# Fitting a minibinder to an SRPBCC family protein

A tryptophan stands out among the leucines, isoleucines and phenylalanines of a helical stretch in the target, an SRPBCC family protein from a Crocinitomicaceae bacterium. The binder is a 75-residue minibinder with four helices. Every verdict on binding here comes from a prediction, and the structures too are computed rather than measured.

Target sequence: MISKSQSIMINSSIEICFKTPIYCDVKEIMTGYGPLPASEGVIEDYTWANPKGCRTVLAFGKPLCTEKIISREENSYWKYELINFQQSTFFFVKKVIGEITINESKSNQCKVKTRYTFVHKGILSWPITFLFVHLLWSGLQKKGINNIKKLAENNPSFMYPKAKNS

Starting binder: DEFIKQLGKFFTPSKSKRFVLRRELVEMLKDMSEEEIKLMKENFKEVVKKFPSEKKRKFLLDTFEEAEKEALALK

Structure prediction before any mutation:
């Protein structure tokens, strides 16, 4: 398994820092990095953001994988997984485990940490996975956490209208 | 192979990248046996061969060897 963590200080309430990463439009967070494309959105329903809730991630004009909420600890922690990768670009990936940890440092200031763990399809896929994570994914992850900061600090509405794709 | 070519074109060797990659490799290798590390090294060499630039291939191999030495010294 190959993992990478990154953290950032966000000047917003703990509730906004907690909700923004999962409730916002994913296209505003996943904006691409080098050869990694920007998000083309998701297909989700009202179950998203709660444990066992799932959504379909879209890339390259078609389904890429399924994203599933595993754990939600209000104002503190998210755990989710990306599974069932359906495109050959990710041939070496069995699943990805995402974790978000939020710690309040003071009133209206939180430390937000993201950790991604790539479970590759076998020991022989480790070098491709290692180089991908630390040379490409880490850049996308850094852009993502910076985008979360911008959204949270600009006081985004808690209204999240995208939860009704049917 | 196309994936590796894009990866190779995108990154530029630097002192900071060498440090980050070396540190991450040490964390992974330090918990492995010498036999496991040898297997990992051979797999790493096979992927690195596909990089388009000799400078980048040498950068990655040298980084691995430095990490290997450090990981073995921690045992």
């Amino acid at each position: 398994m190959i993992s990478k963590s990154q953290s950032i200080m966000i000047n917003s309430s703990i509730e906004i820092c907690f909700k923004t990463p999962i409730y916002c439009d994913v296209k505003e967070i996943m904006t691409g990095y080098g050869p990694l494309p920007a998000s083309e959105g998701v297909i989700e329903d009202y179950t998203w953001a709660n444990p066992k809730g799932c959504r379909t991630v879209l890339a390259f004009g078609k389904p890429l994988c399924t994203e599933k909420i595993i754990s939600r600890e209000e104002n503190s922690y998210w755990k989710y997984e990306l599974i069932n990768f359906q495109q050959s670009t990710f041939f070496f990936v069995k699943k990805v485990i995402g974790e978000i940890t939020i710690n309040e440092s003071k009133s209206n200031q939180c430390k937000v940490k993201t950790r991604y763990t790539f479970v590759h399809k076998g020991i022989l896929s480790w070098p491709i996975t290692f180089l991908f994570v630390h040379l490409l994914w880490s850049g996308l992850q850094k852009k993502g956490i910076n985008n979360i900061k911008k959204l949270a600090e600009n006081n985004p509405s808690f209204m999240y209208p995208k939860a009704k794709n049917s | 192979d196309e994936f590796i070519k894009q990866l190779g074109k995108f990154f530029t060797p630097s002192k900071s990248k060498r440090f980050v990659l070396r540190r991450e490799l040490v964390e992974m290798l330090k918990d492995m046996s010498e036999e496991e590390i040898k297997l990992m090294k051979e797999n790493f060499k096979e992927v690195v061969k596909k990089f388009p630039s000799e400078k980048k291939r040498k950068f990655l191999l040298d980084t691995f060897e430095e990490a290997e030495k450090e990981a073995l010294a921690l045992k």

Each mutant is made from and compared with the reference, the best design so far. Replacements are always in the binder, and residues numbered above 75, including that tryptophan, W126, belong to the target.

## Around the target's W126

What do F3L and M40R do to the starting binder? The modelled interaction gets stronger, and this mutant becomes the reference. In helix 1, L3 meets F92, I128 and F132, just as phenylalanine does. In helix 3, R40 takes over methionine's contacts with I123 and W126, plausibly through its long hydrocarbon stem. The unchanged partners do not explain the gain, and neither replacement can take sole credit.

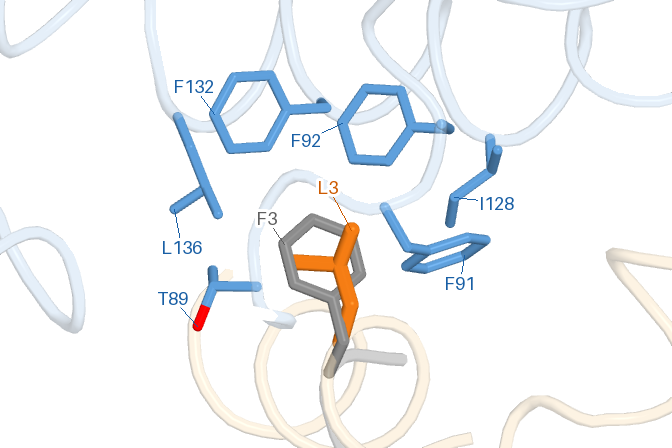
F3L, with the old side chain gray and the new one orange, beside target residues F92, I128 and F132 in blue. Only one of the repeated predictions is pictured each time, with dashes for its possible hydrogen bonds; some don't hold up in repeat predictions, and the text doesn't count them.

How do D1Y, L25V and R40Q fare? They make the modelled interaction far weaker. Y1 gives up a faint contact with F91, and the shorter V25 reaches F130 but no longer W126. Q40 hydrogen-bonds to W126 and rests against it, but loses I123. Thinner packing around the tryptophan may outweigh the new bond.

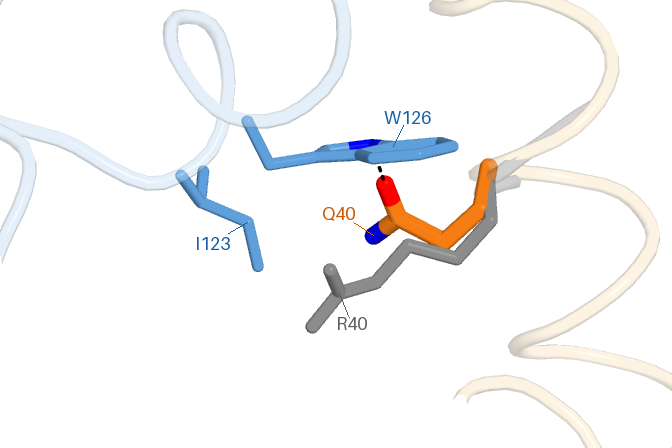
R40Q beside the target's I123 and W126.

What about F11L with E24Y? The modelled interaction gets much weaker. In the reference, binder F11 lies against L135, and binder E24 against F130 and H134. The mutant cannot be placed reliably on the target, so its contacts offer no explanation.

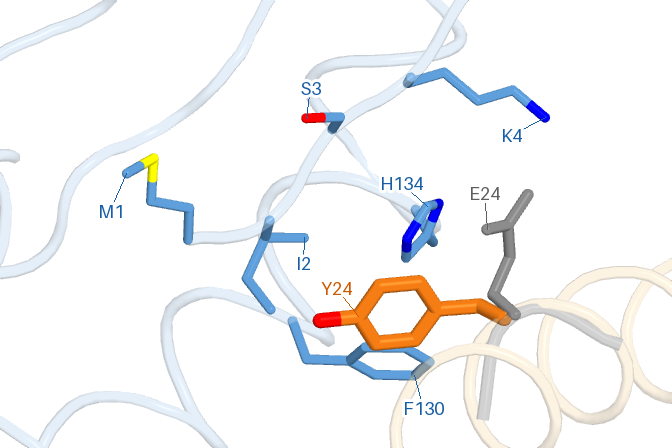
E24Y, laid onto the earlier design's pose, near the target's K4, F130 and H134.

What happens with two new tyrosines, N43Y and F64Y? The modelled interaction strengthens, and both are carried forward. Whereas binder N43 touches only W126, Y43 also covers I123 and L124, a nonpolar patch that probably suits a ring better than a small amide. Y64 stays against W126, and binder R40 gains a backbone hydrogen bond to that tryptophan. Either replacement could be contributing.

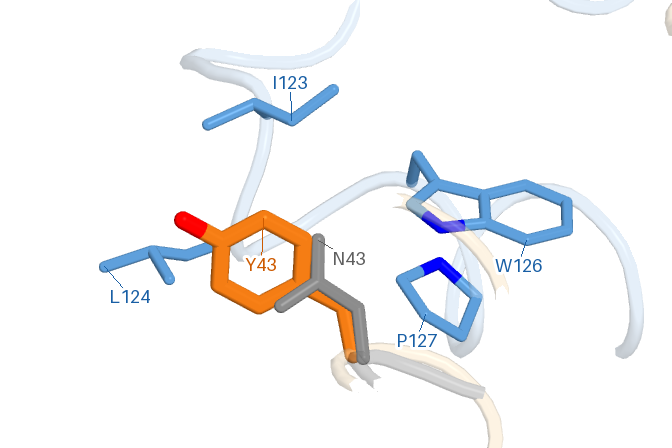
N43Y among the target's I123, L124, W126 and P127.

## The target's P35 loop and the neighbouring helical face

What is the effect of F10Y and M28D? The modelled interaction stays about the same, and the reference stands. Binder F10 contacts the target's Y33, G34, P35 and L136, of which Y10 keeps G34 and P35. D28 only grazes W126, F130 and the target's I2, whereas methionine rests on W126. The tryptophan also loses its hydrogen bond with binder R40 and its contact with binder Y43. The contacts do not show why these losses cost so little.

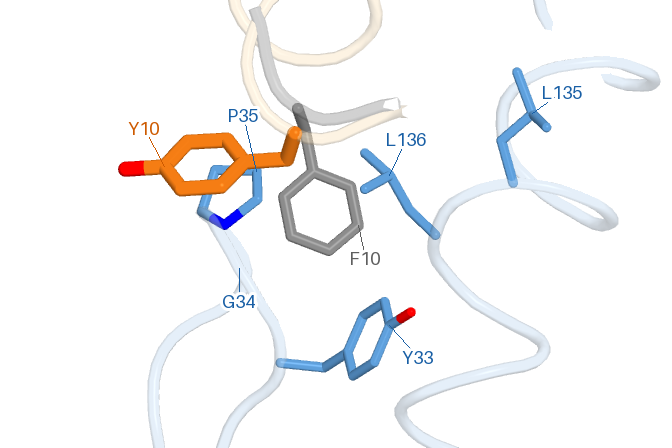
F10Y beside the target's Y33, G34, P35 and L136.

And F10W alone? It leaves the modelled interaction essentially unchanged and is not kept. The larger ring meets the same target residues, Y33, G34, P35 and L136, which suggests there is room for it.

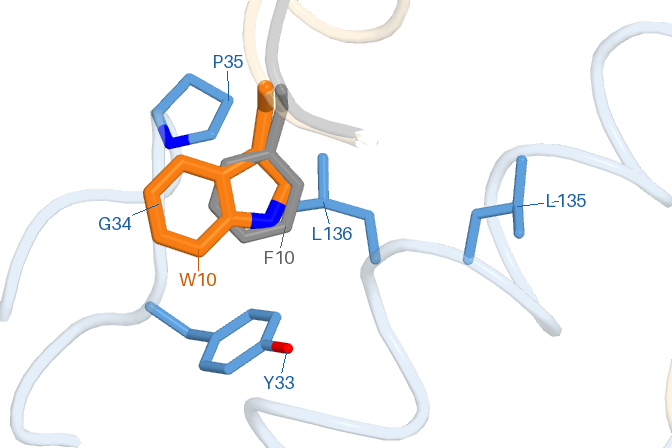
F10W beside the target's Y33, G34, P35 and L136.

How does the binder take L25M and Y43W? A weaker modelled interaction results. M25 holds F130 but loses W126, as valine does at this position, and W43 keeps L124 and W126 but loses I123. Binder M28 gains F130, apparently too little to compensate. Shape may matter more here than hydrophobicity alone.

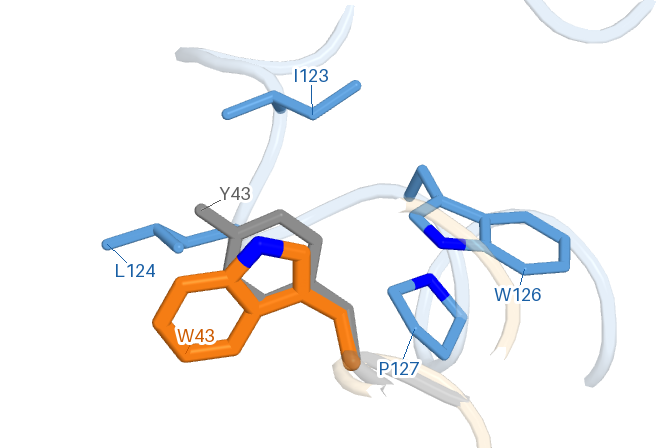
Y43W near the target's I123, L124 and W126.

What comes of E24L with Y43F? The modelled interaction weakens. In the reference, binder E24 forms a salt bridge with the target's K4. Leucine preserves the packing against F130 and H134 but cannot pair with a charge. F43 keeps tyrosine's partners and adds P127, while binder F44 loses L131. The missing salt bridge is a plausible cause, though it is not tested alone.

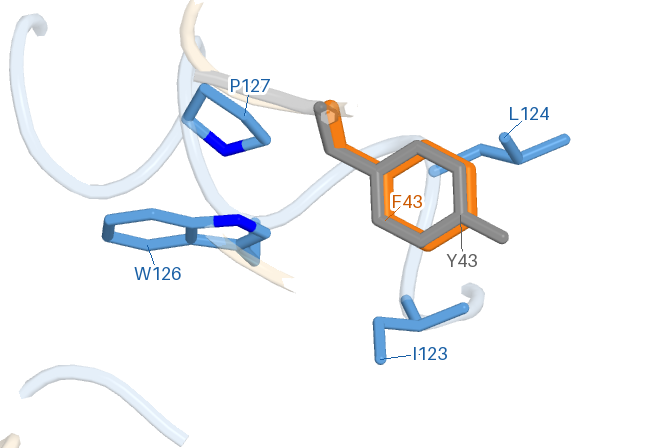
Y43F with the target's I123, L124, W126 and P127.

What if F10Y, E24R and Y64H come together? This mutant's modelled interaction is weaker. R24 still lies along F130 and H134, but it puts a positive charge beside the target's K4, probably turning attraction into repulsion. Y10 again loses the target's Y33 and L136, and the smaller H64 scarcely reaches W126. Binder L39 picks up I123 while binder F44 loses L131, so several changes could share the cost.

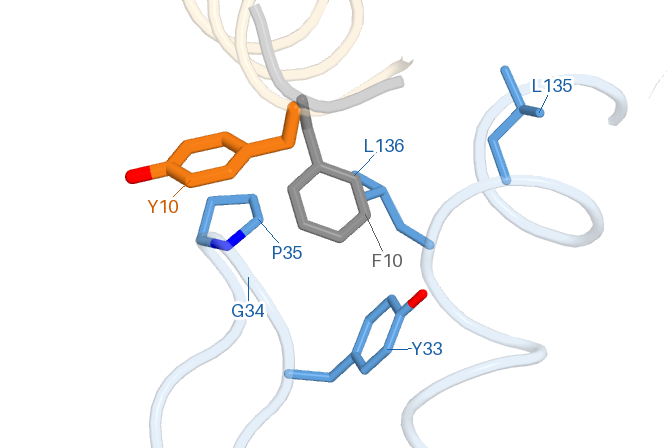
F10Y near the target's Y33, G34, P35 and L136.

Does exchanging leucine and phenylalanine, through L7F and F44L, matter? Yes, the modelled interaction gets weaker. F7 keeps L136 but trades L131 and L135 for F92, I128 and F132. It may crowd its neighbours, since binder L3 loses I128 and F132, and binder F10 loses the target's Y33. L44 retains P127 but leaves W126 and L131, although binder M28 gains F130.

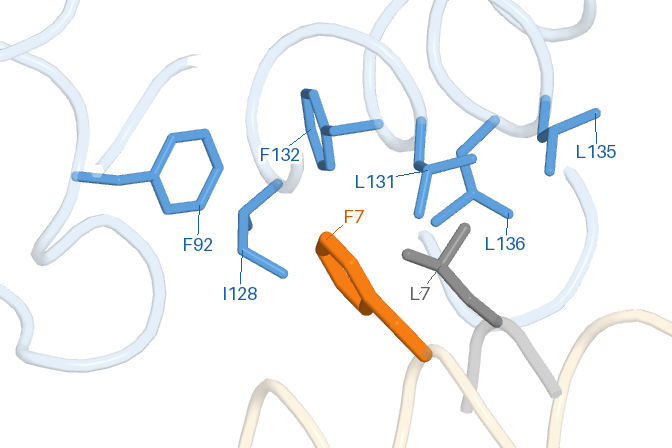
L7F among the target's F92, I128, L131, F132, L135 and L136.

How does F10W do alongside L25P? The modelled interaction becomes far weaker, and no dependable bound arrangement emerges. Binder L25 normally rests on W126 and F130 from within helix 2. Proline lacks the backbone NH that helical hydrogen bonding needs, and since F10W alone is neutral in this reference, L25P is the likely cause.

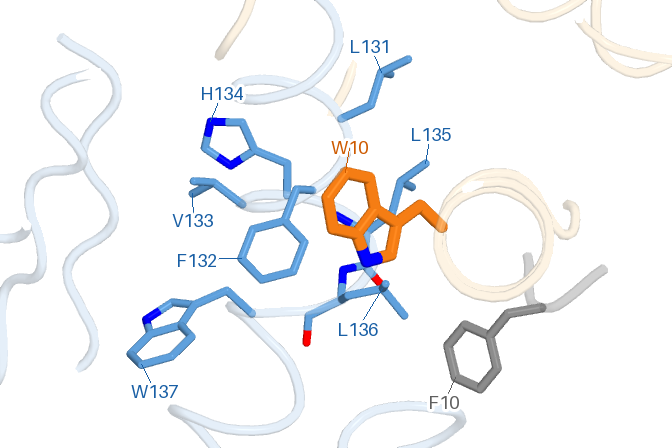
F10W, laid onto the earlier design's pose, near target residues L131 to W137.

## Binder helix 3 against the target's I123 to P127

What do F10Y and R40F bring? They greatly weaken the modelled interaction. The binder's placement is too uncertain to read new contacts. In the reference, binder F10 covers the target's P35 loop, while binder R40 meets I123 and W126. Because F10Y is tolerated alongside M28D, suspicion falls on the rigid ring replacing a flexible, charged arginine.

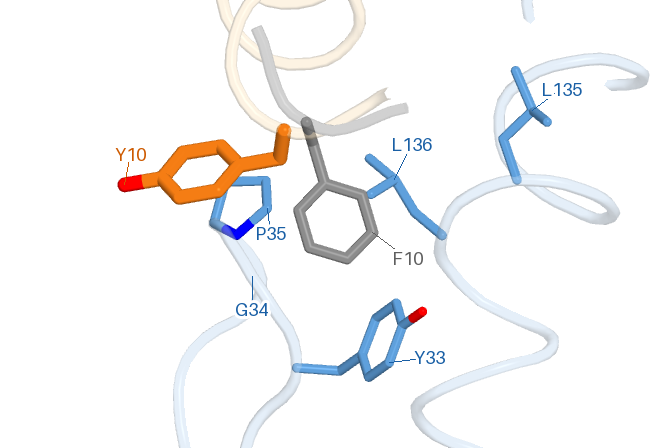
F10Y with the target's Y33, G34, P35, L135 and L136.

What follows from R40M and Y43Q? The modelled interaction is weaker. Both positions stay on W126 but lose I123, and the backbone hydrogen bond from position 40 disappears. Q43 keeps L124 and makes its own hydrogen bond to W126, and binder M28 gains F130. As in the R40Q mutant, a new polar bond seems not to repay lost packing.

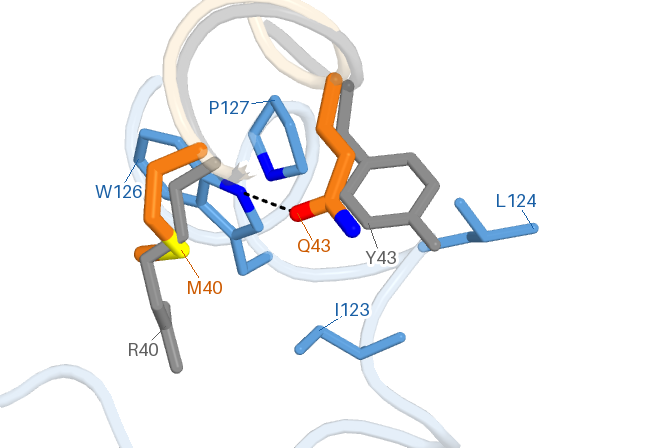
Y43Q and R40M beside the target's I123, L124 and W126.

And G8A, Y43L and V47A together? The modelled interaction grows stronger, and all three enter the reference. L43 covers I123, L124 and W126 as tyrosine does, so that patch needs no ring. A47 keeps valine's contact with P127, and position 8 has no steady target contact before or after. The contacts leave the gain unexplained, though alanine in place of glycine may steady helix 1.

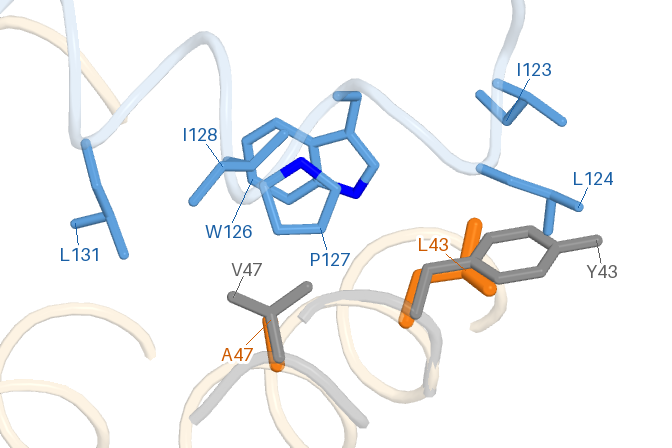
Y43L and V47A near the target's I123, L124, W126 and P127.

What is the result of Q6E with R40M? A far weaker modelled interaction. E6 still touches the target's P35, and M40 keeps I123 and W126 but lacks the backbone hydrogen bond. Binder D1 gains F91, and binder L21 loses H134. The lost bond or a new charge beside a nonpolar loop may contribute, but these modest shifts hardly explain so large a drop.

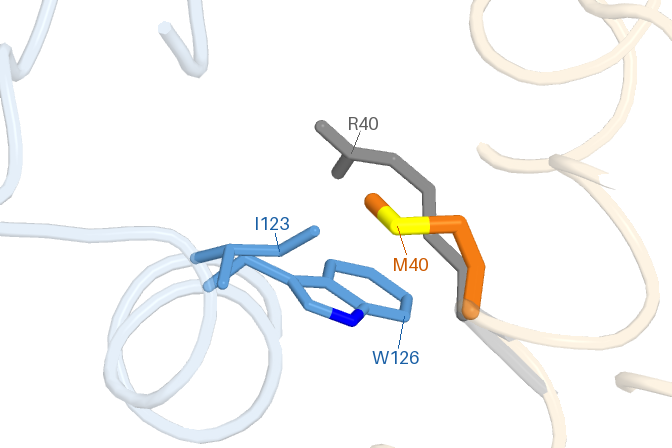
R40M beside the target's I123 and W126.

## Binder helix 1 and the target's loops

What does F10W do in the present reference? The modelled interaction gets stronger, and the replacement is kept. W10 has phenylalanine's target partners, Y33, G34, P35 and L136, but nearby contacts shift. Binder L3 leaves F92 and I128 for the target's L36, T89 and F90, and binder L7 leaves L131. The larger ring may reseat helix 1 toward the loops. Since the same replacement is neutral earlier, its benefit appears to depend on the rest of the binder.

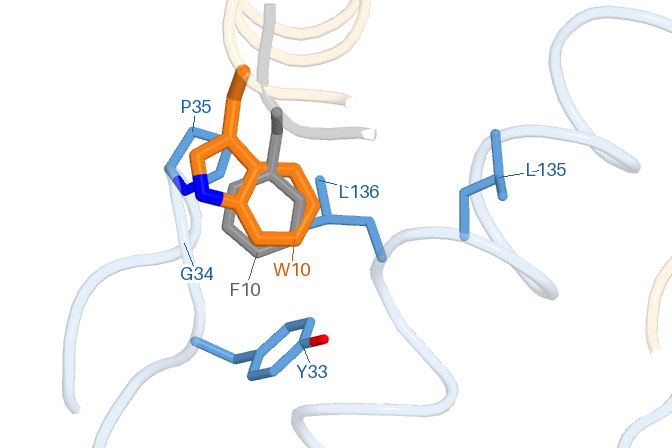
F10W with the target's Y33, G34, P35, L135 and L136.

What does L3Q change? It weakens the modelled interaction. Leucine touches the target's P35, L36, T89, F90 and F132, whereas glutamine rests on T89 and F91 and hydrogen-bonds to the backbone of S88. In the binder, L7 gains L131 and L135 and R40 regains its backbone hydrogen bond, but I4 loses F92 and Q6 loses the target's P35. This largely nonpolar niche seems to prefer leucine to an amide.

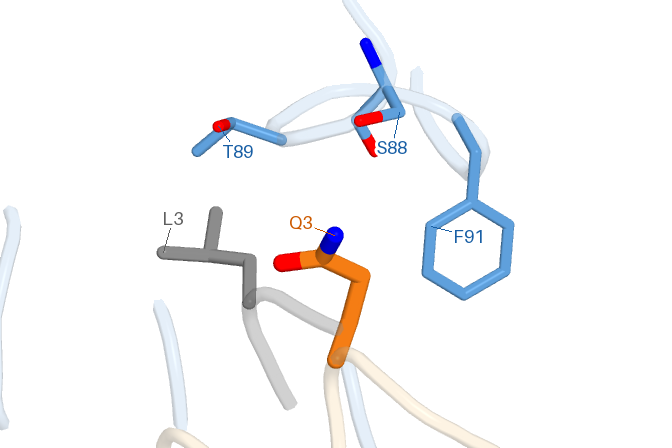
L3Q, with the old binder laid onto the new pose, near the target's S88, T89 and F91.

## The whole interface

The best design overall carries F3L, G8A, F10W, M40R, N43L, V47A and F64Y. Its modelled interaction is far stronger than the starting binder's, and its interface is predicted with confidence.

Final binder: DELIKQLAKWFTPSKSKRFVLRRELVEMLKDMSEEEIKLRKELFKEAVKKFPSEKKRKFLLDTYEEAEKEALALK

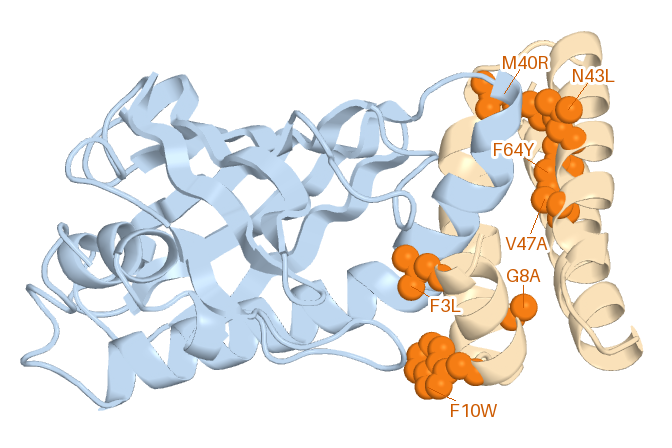
The final complex, with the target pale blue, the binder pale orange and side chains that differ from the start as orange spheres.

The predictions favor a binder that surrounds the target's W126 with largely nonpolar packing, here from L25, M28, R40, L43, F44 and Y64. Position 43 does well with leucine or tyrosine reaching I123 and L124, and every mutant that removes R40 fares worse, though none removes it alone. In helix 1, they favor leucine at 3 and an aromatic ring at 10 against the target's loops. At the edge, binder E24 supplies a negative partner for the target's K4.

The predictions argue against proline within helix 2, glutamine at 3, and combinations that remove the acid at 24 or trade packing on I123 and W126 for a hydrogen bond.